# Mutational analysis of a nanobody designed against HPr

The target was the bacterial phosphocarrier protein HPr.

Target sequence: MQKAKVEVINNAGLHARAASKLVELTSTYSSDIQIGHDKMVDGKSILSLMMLAAVKGTELNVEVDGGDEKHAITSIIALINDKFGEDE

Starting nanobody (VHH), numbered sequentially along the chain: EVQLVESGGGLVQPGRSLTLSCAASGFTVEGAEMGWYRQAPGKQRELVAAIRGSLPAYADSVKGRFTISRDNAKNSIYLQMNSLRPEDTALYYCARQATPKSEYKIFVWGQGTQVTVSS

The predicted pose of the binder on its target:
Amino acid sequence: MQKAKVEVINNAGLHARAASKLVELTSTYSSDIQIGHDKMVDGKSILSLMMLAAVKGTELNVEVDGGDEKHAITSIIALINDKFGEDE
Amino acid sequence: EVQLVESGGGLVQPGRSLTLSCAASGFTVEGAEMGWYRQAPGKQRELVAAIRGSLPAYADSVKGRFTISRDNAKNSIYLQMNSLRPEDTALYYCARQATPKSEYKIFVWGQGTQVTVSS
Repeated sequence: MQKAKVEVINNAGLHARAASKLVELTSTYSSDIQIGHDKMVDGKSILSLMMLAAVKGTELNVEVDGGDEKHAITSIIALINDKFGEDE
Repeated sequence: EVQLVESGGGLVQPGRSLTLSCAASGFTVEGAEMGWYRQAPGKQRELVAAIRGSLPAYADSVKGRFTISRDNAKNSIYLQMNSLRPEDTALYYCARQATPKSEYKIFVWGQGTQVTVSS
């Protein structure tokens, strides 16, 4: 199991576009992925991720468990630090 | 075999409405997280709307204009598109999300249906 903390830094936070980008990435891994700040949700569900209501400045916990867990968690952190591919 | 078949696209004038349909086979839409995506030439594919159970979610650019719905008896999802704008022009894809703790373990795409909004 890999665990990490990462801050949401894009202005819009974890809204529809960001959640979609995250799920496009997480769906490529076989590992179980849980993401959250108060409670953990399925990191491969757009609707669950949006319901986190994570705004800019929210510190997310990421938990990944599976055969590709190291690659998955590294890629997830990179995407979040890249503002989910958003300019701002 | 799992398949998603979109239909209902076409050429329409700005301000008009269009309904897209997505017929699913090989699985039951009721238990799945389903979505509509769109891709304009030279742009990234973007989420338009998603639905799981009775809970919909929308991209900000379409809120108030588009409505996603599901018909379990026809094993289909729909996208009602009102007040269409030229920037809604794109290839629209139906999708089933991957949920590894369910029977829906892989992301599935349809072939897409073209929507063109032009005078």

All structures and binding effects described here were computational predictions, and none was measured experimentally.

## Step 1: A57L

With A57L in CDR2, the nanobody's predicted grip on the target loosened. Neither the starting design nor the variant could be placed reliably on HPr, so no contact could explain the cost of the larger side chain. Alanine was retained.

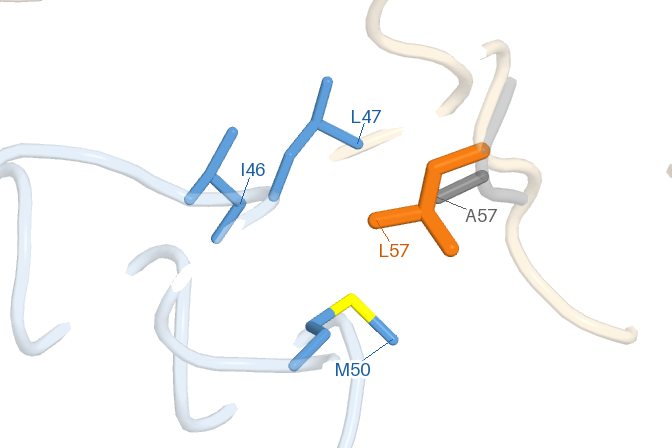
A57L near target I46, L47 and M50, with the old side chain in gray, the new one in orange and target residues in blue. Throughout, dashed lines are the polar contacts of just the one model drawn; the discussion ignores those that don't recur across predictions.

## Step 2: A50L

The computed effect of A50L, also in CDR2, on binding was negative. The binding geometry was uncertain with either alanine or the bulkier leucine, which left the cause unresolved. The starting design remained the parent sequence.

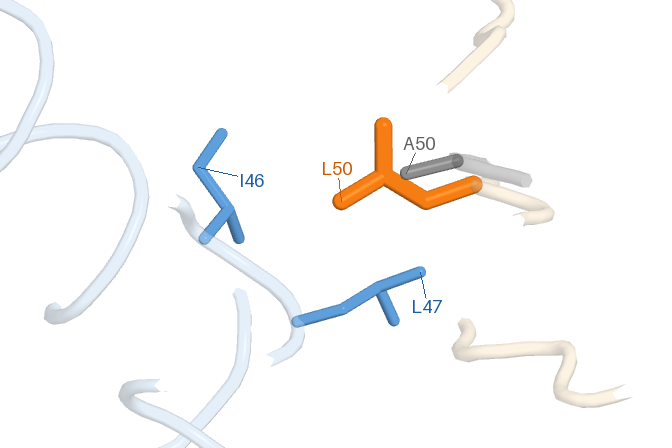
A50L with target I46 and L47.

## Step 3: L55M

Predicted affinity after the CDR2 mutation L55M was essentially unchanged. Methionine is a flexible hydrophobic residue of about the same size as leucine, and the exchange still yielded no well-defined complex. It was not carried forward.

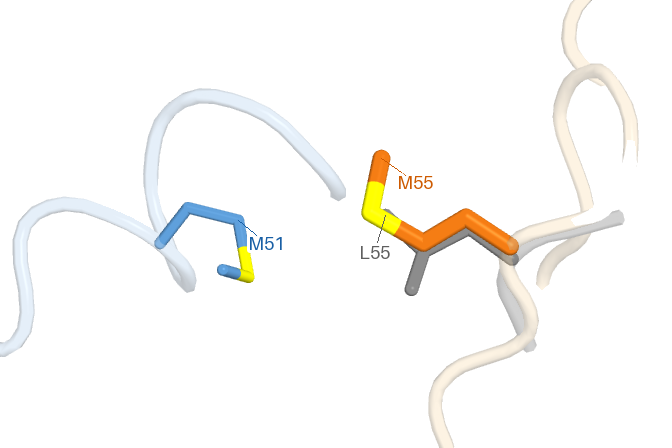
L55M beside target M51.

## Step 4: T99S and P100S

The modelled grip tightened when T99S and P100S were introduced together in CDR3, and the nanobody now adopted a defined position on HPr. Binder S99 hydrogen-bonded to target D42. Binder S100 lay against target D32, hydrogen-bonded to the backbone of target I33, and engaged target D42 through both its side chain and its backbone.

Proline has neither a hydroxyl nor a backbone NH, so serine plausibly supplied donors suited to this acidic patch, although the two mutations were not tested separately. Both entered the parent sequence.

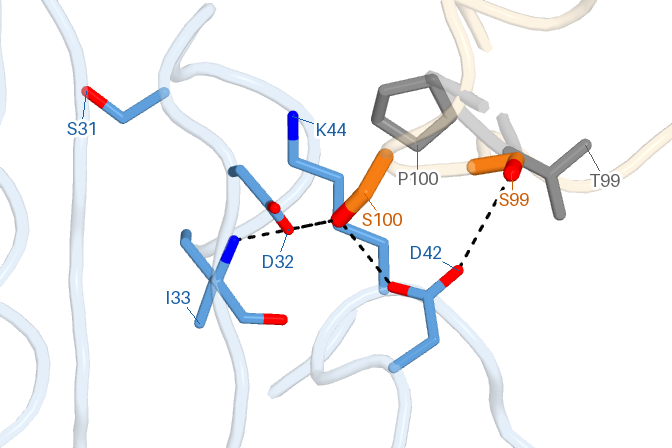
T99S and P100S with target S31, D32, I33, D42 and K44.

## Step 5: F107M

F107M in CDR3 had a strongly positive effect on predicted binding. Phenylalanine had rested against the helical target residue S27; methionine kept that contact and added a hydrogen bond between the two backbones. Elsewhere, salt bridges formed from binder R45 to target E24 and from binder K105 to target D32, and the K105 backbone bonded to target K44. Binder E33 lost its hydrogen bond to the backbone of target L47.

A slimmer, more flexible side chain may have let the loop settle closer to the helix. M107 was carried forward.

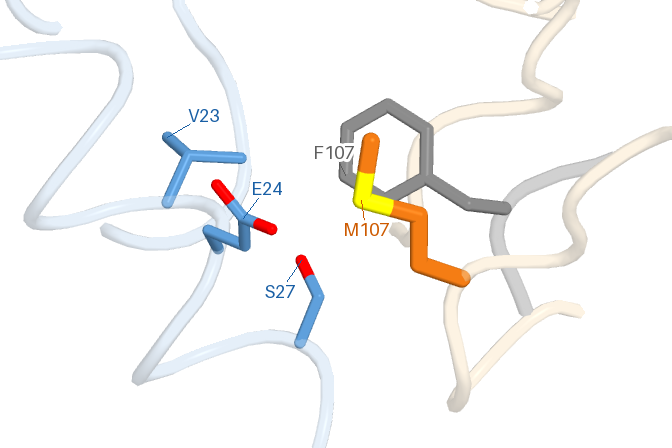
F107M with target V23, E24 and S27.

## Step 6: S100A

Computed affinity was reduced after S100A in CDR3. Whereas serine had engaged target D32, I33 and D42, alanine made no persistent contact, and binder I106 also came away from target T28 and Y29. Because the mutation removed only a hydroxyl, that group probably helped anchor the loop. The parent sequence was kept.

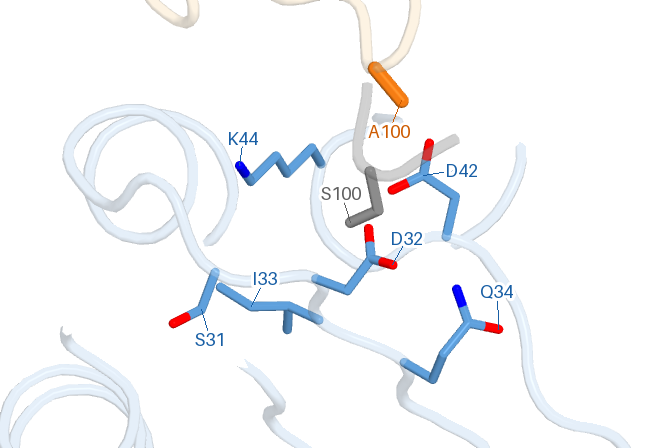
S100A with target residues including D32, I33 and D42.

## Step 7: S100Y

The predicted grip of the S100Y variant was looser than that of the parent sequence. Tyrosine lay against target D32, Q34 and D42 and preserved the bond from its own backbone to D42, but serine's side-chain hydrogen bonds to target I33 and D42 were gone. The ring apparently carried its hydroxyl too far out to replace them, and S100 was retained.

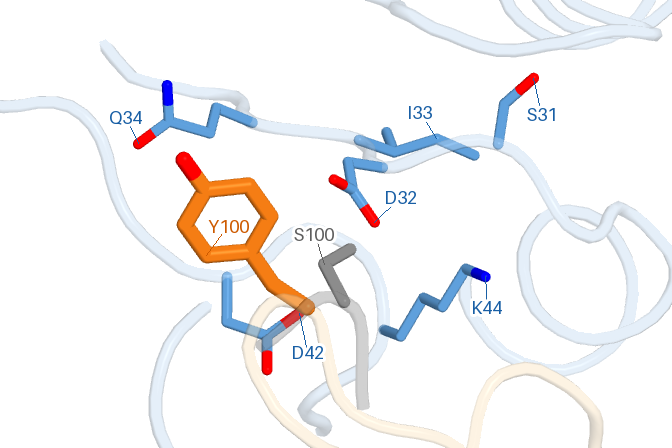
S100Y with target residues including D32, Q34 and D42.

## Step 8: A98T

The modelled effect of A98T in CDR3 was strongly negative. Alanine had fitted against target S27 and K44. Threonine kept the S27 contact but exchanged packing with K44 for a hydrogen bond to its backbone. Binder L55 gained contact with target M51, while binder R45 lost its salt bridge to target E24 and binder S100 lost its links to target D32 and I33.

The β-branched side chain may have been too bulky for this site, shifting the surrounding interface. The mutation was discarded.

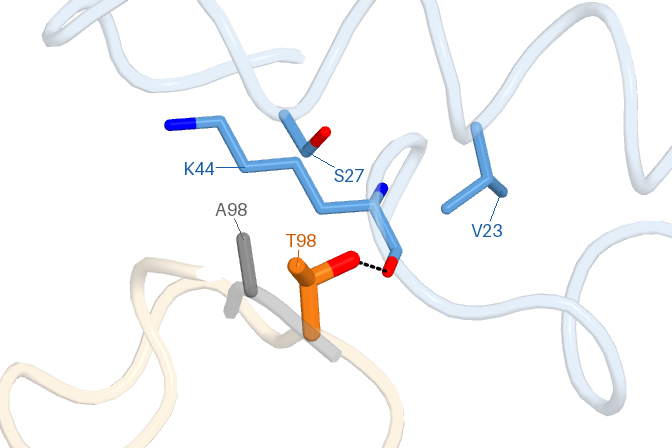
A98T with target V23, S27 and K44.

## Step 9: K101Q and M107W

Predicted affinity fell sharply after the paired CDR3 mutations K101Q and M107W. Binder K101 had only grazed target Q34 and D42, whereas glutamine rested against D42. Tryptophan contacted target V23, giving up methionine's packing and backbone hydrogen bond with target S27. Despite some gains elsewhere, binder A98 separated from target S27 and K44, and binder R45 lost its salt bridge to target E24.

Together with step 5, this suggested that an aromatic ring fitted poorly at position 107, although K101Q may have contributed. Neither mutation was kept.

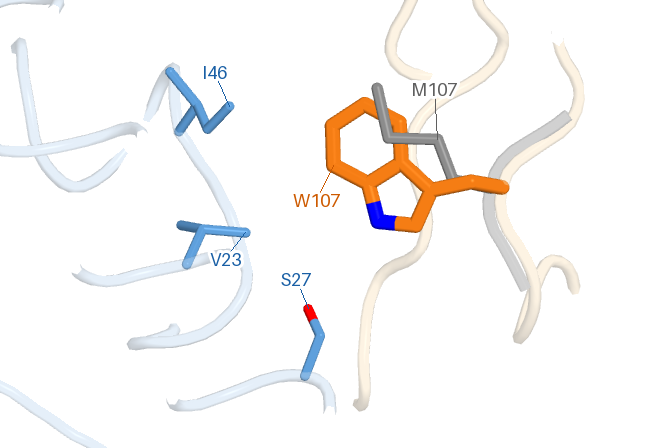
M107W with target V23, S27 and I46, the previous binder superimposed on the new pose.

## Step 10: E33Q

With E33Q in CDR1, the computed grip loosened greatly. Glutamate had hydrogen-bonded to target S45 and the backbone of target I46 while lying against target S45 and L47. Glutamine merely brushed target L47. Binder A50 and A57 gained contact with that leucine, but binder R52 lost it, and the hydrogen bond from binder Q44 to target K21 disappeared.

The two side chains are nearly the same size, which pointed to a need for the carboxylate. Such a group is well suited to accepting hydrogen bonds from a serine and from backbone NH groups at the start of a helix. E33 was retained.

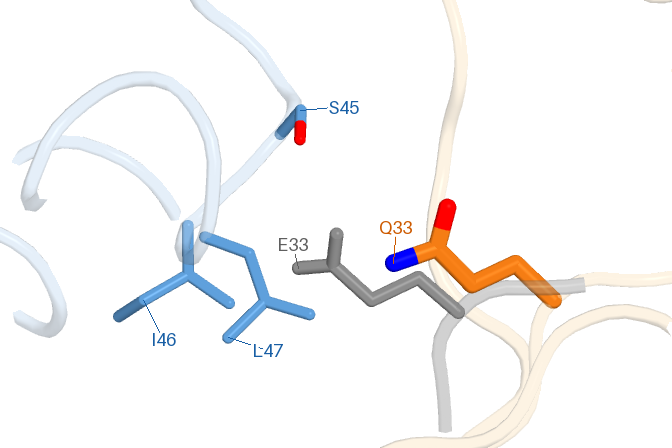
E33Q with target S45, I46 and L47.

## Step 11: A98P and S99T

The combined effect of A98P and S99T in CDR3 on predicted binding was strongly negative. Proline still met target S27 but no longer packed against target K44, and threonine replaced serine's hydrogen bond to target D42 with only marginal contact. The bond from the binder K105 backbone to target K44 was also lost.

Proline and threonine both restrict the backbone and may have distorted the loop, but their shares of the loss could not be separated. The parent sequence was unchanged.

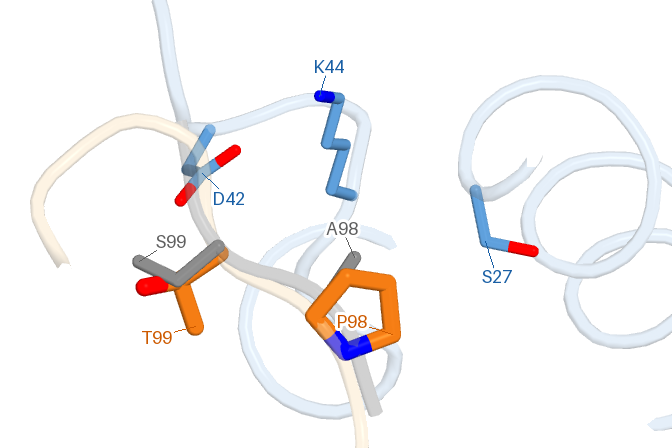
A98P and S99T with target S27, D42 and K44.

## Step 12: A57G and A98S

Modelled affinity declined after A57G in CDR2 was combined with A98S in CDR3. Glycine lost alanine's contact with target M50 and only skimmed target L47. Serine stayed against target S27 but not K44. Binder A50 gained contact with target L47 as binder L55 lost it.

Each mutation removed a small nonpolar contact, so either could have accounted for the decline. Both alanines were retained.

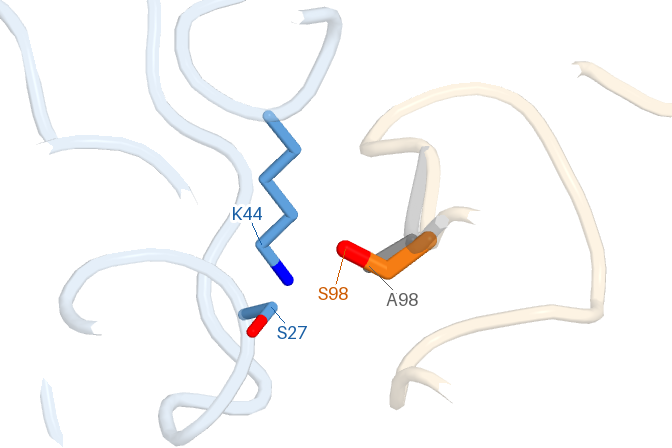
A98S with target S27 and K44.

## Step 13: S99R and S100Y

The predicted grip weakened in the CDR3 variant carrying S99R and S100Y. Arginine formed a salt bridge with target D42 in place of serine's hydrogen bond. Tyrosine spread over target D32, I33, Q34 and D42 and hydrogen-bonded to Q34, while the binder K101 backbone gained a bond to target D32.

As in step 7, however, the side-chain bonds from position 100 to target I33 and D42 were missing, and the added contacts apparently did not compensate. The pair was not adopted.

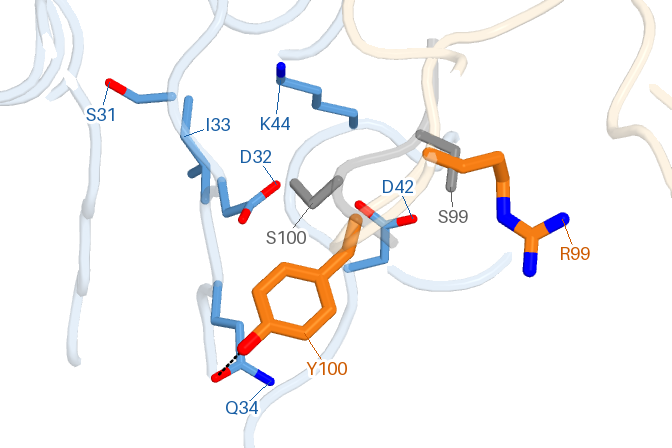
S99R and S100Y with target residues including D32, I33, Q34 and D42.

## Step 14: I106G

The effect of I106G in CDR3 on computed binding was positive. Isoleucine had leaned on target T28 and Y29, whereas glycine made only glancing contact with target S27. Elsewhere, binder E33 regained its hydrogen bond to the backbone of target L47. The binder's own L47, in the framework, reached target M50 and exchanged packing against target S20 for a hydrogen bond from its backbone. Binder Q44 lost its bond to target K21, and binder L55 left target L47.

Glycine's small size or backbone freedom may have let the nanobody seat itself more favorably overall. G106 joined the parent sequence.

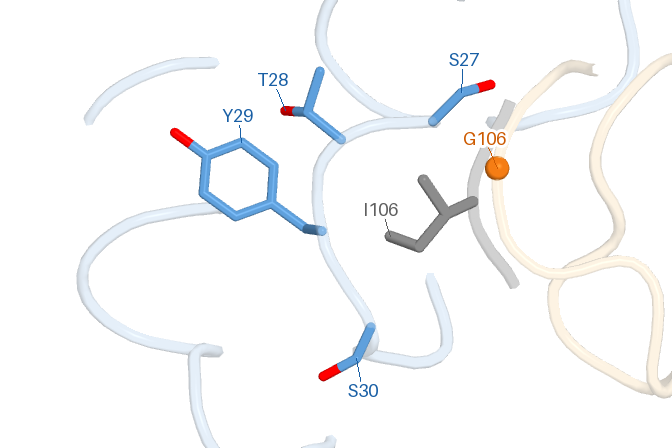
I106G with target S27, T28, Y29 and S30.

## Step 15: E33D

Predicted affinity was greatly reduced after E33D in CDR1. Aspartate kept the hydrogen bond to target S45 but lost glutamate's packing and its bonds to the backbone of target I46 and L47. The framework salt bridges from binder R45 to target E24 and from binder E46 to target R17 also broke.

Aspartate carries the same charge on a chain one methylene shorter, so the site appeared to require reach as well as charge. Glutamate was kept.

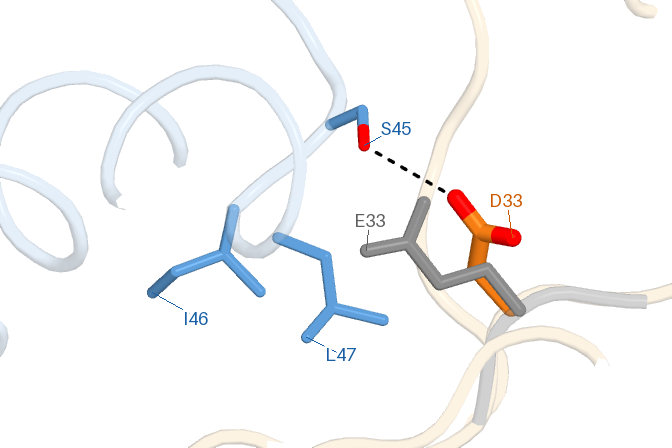
E33D with target S45, I46 and L47.

## Step 16: S99Y

The modelled grip slackened with S99Y in CDR3. In the current parent sequence, S99 made only faint contact with target D42 and K44, and tyrosine did no more. Meanwhile, binder R52 lost its hydrogen bond to target S45 and its packing against target L47, and binder A98 left target S27. The ring seemed to disturb other contacts without adding its own, and the mutation was dropped.

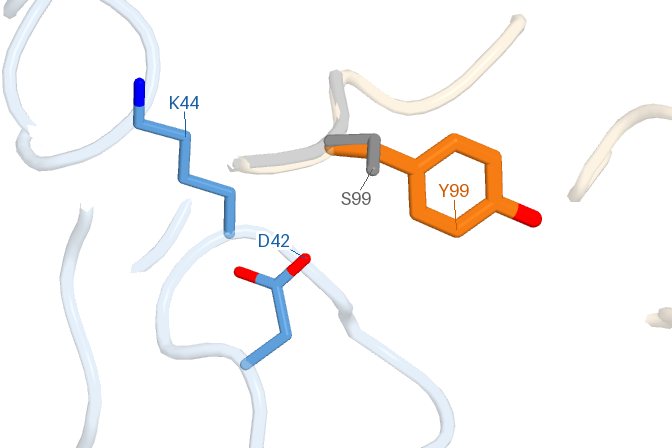
S99Y with target D42 and K44.

## Step 17: A57E and A59L

Together, A57E and A59L in CDR2 had a negative effect on predicted binding. Glutamate lay against target L47, whereas alanine had contacted target M50, and binder L47 also lost its contact with that methionine. Position 59 scarcely reached target A16 with either side chain.

Placing a charge beside a hydrophobic patch was a plausible cause, although it was not isolated from A59L. Neither mutation was carried forward.

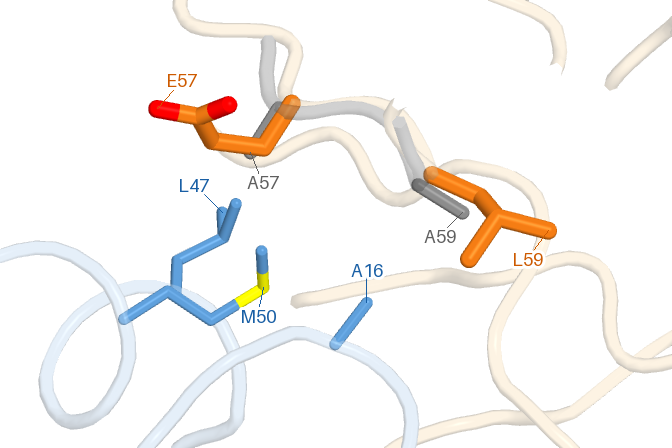
A57E and A59L with target A16, L47 and M50.

## Final design: T99S, P100S, I106G and F107M

The highest-ranked variant was that of step 14. It formed a well-defined modelled interface and was predicted to bind far better than the starting design.

Final sequence: EVQLVESGGGLVQPGRSLTLSCAASGFTVEGAEMGWYRQAPGKQRELVAAIRGSLPAYADSVKGRFTISRDNAKNSIYLQMNSLRPEDTALYYCARQASSKSEYKGMVWGQGTQVTVSS

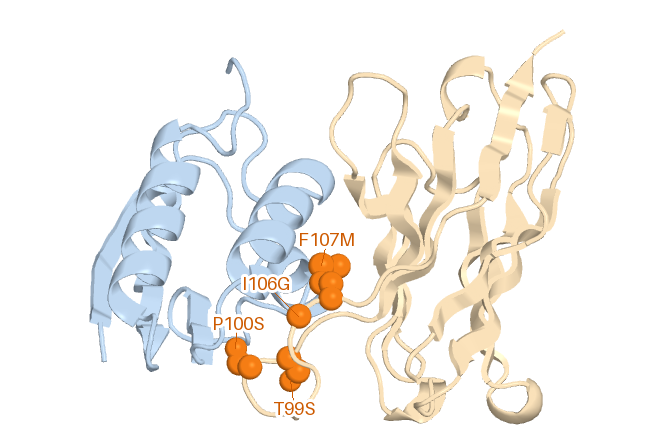
The final complex, with HPr in pale blue, the nanobody in pale orange and the side chains that differ from the start as orange spheres.

## Interface preferences of HPr

The predictions favored two polar anchors on the binder. Glutamate at position 33 offered the charge and length to engage target S45 and the backbone of I46 and L47; glutamine and aspartate were both poor substitutes. Serine at position 100 bonded to target I33 and D42 in a way that neither alanine nor tyrosine reproduced.

Near target S27, the preferred binder residues were small or flexible: alanine at 98, glycine at 106 and methionine at 107. The hydrophobic patch of target I46, L47, M50 and M51 was covered by binder L47, A50, R52, L55, A57 and Q97. Framework residues R45 and E46 supplied complementary charges for target E24 and R17, respectively, although neither was varied.

The models generally disfavored added bulk at binder positions 98 to 100 and an aromatic ring at 107. Less certainly, they also disfavored replacing the alanines at 50 and 57. Extra local contacts did not improve predicted binding when they came at the expense of the anchoring hydrogen bonds or the framework salt bridges.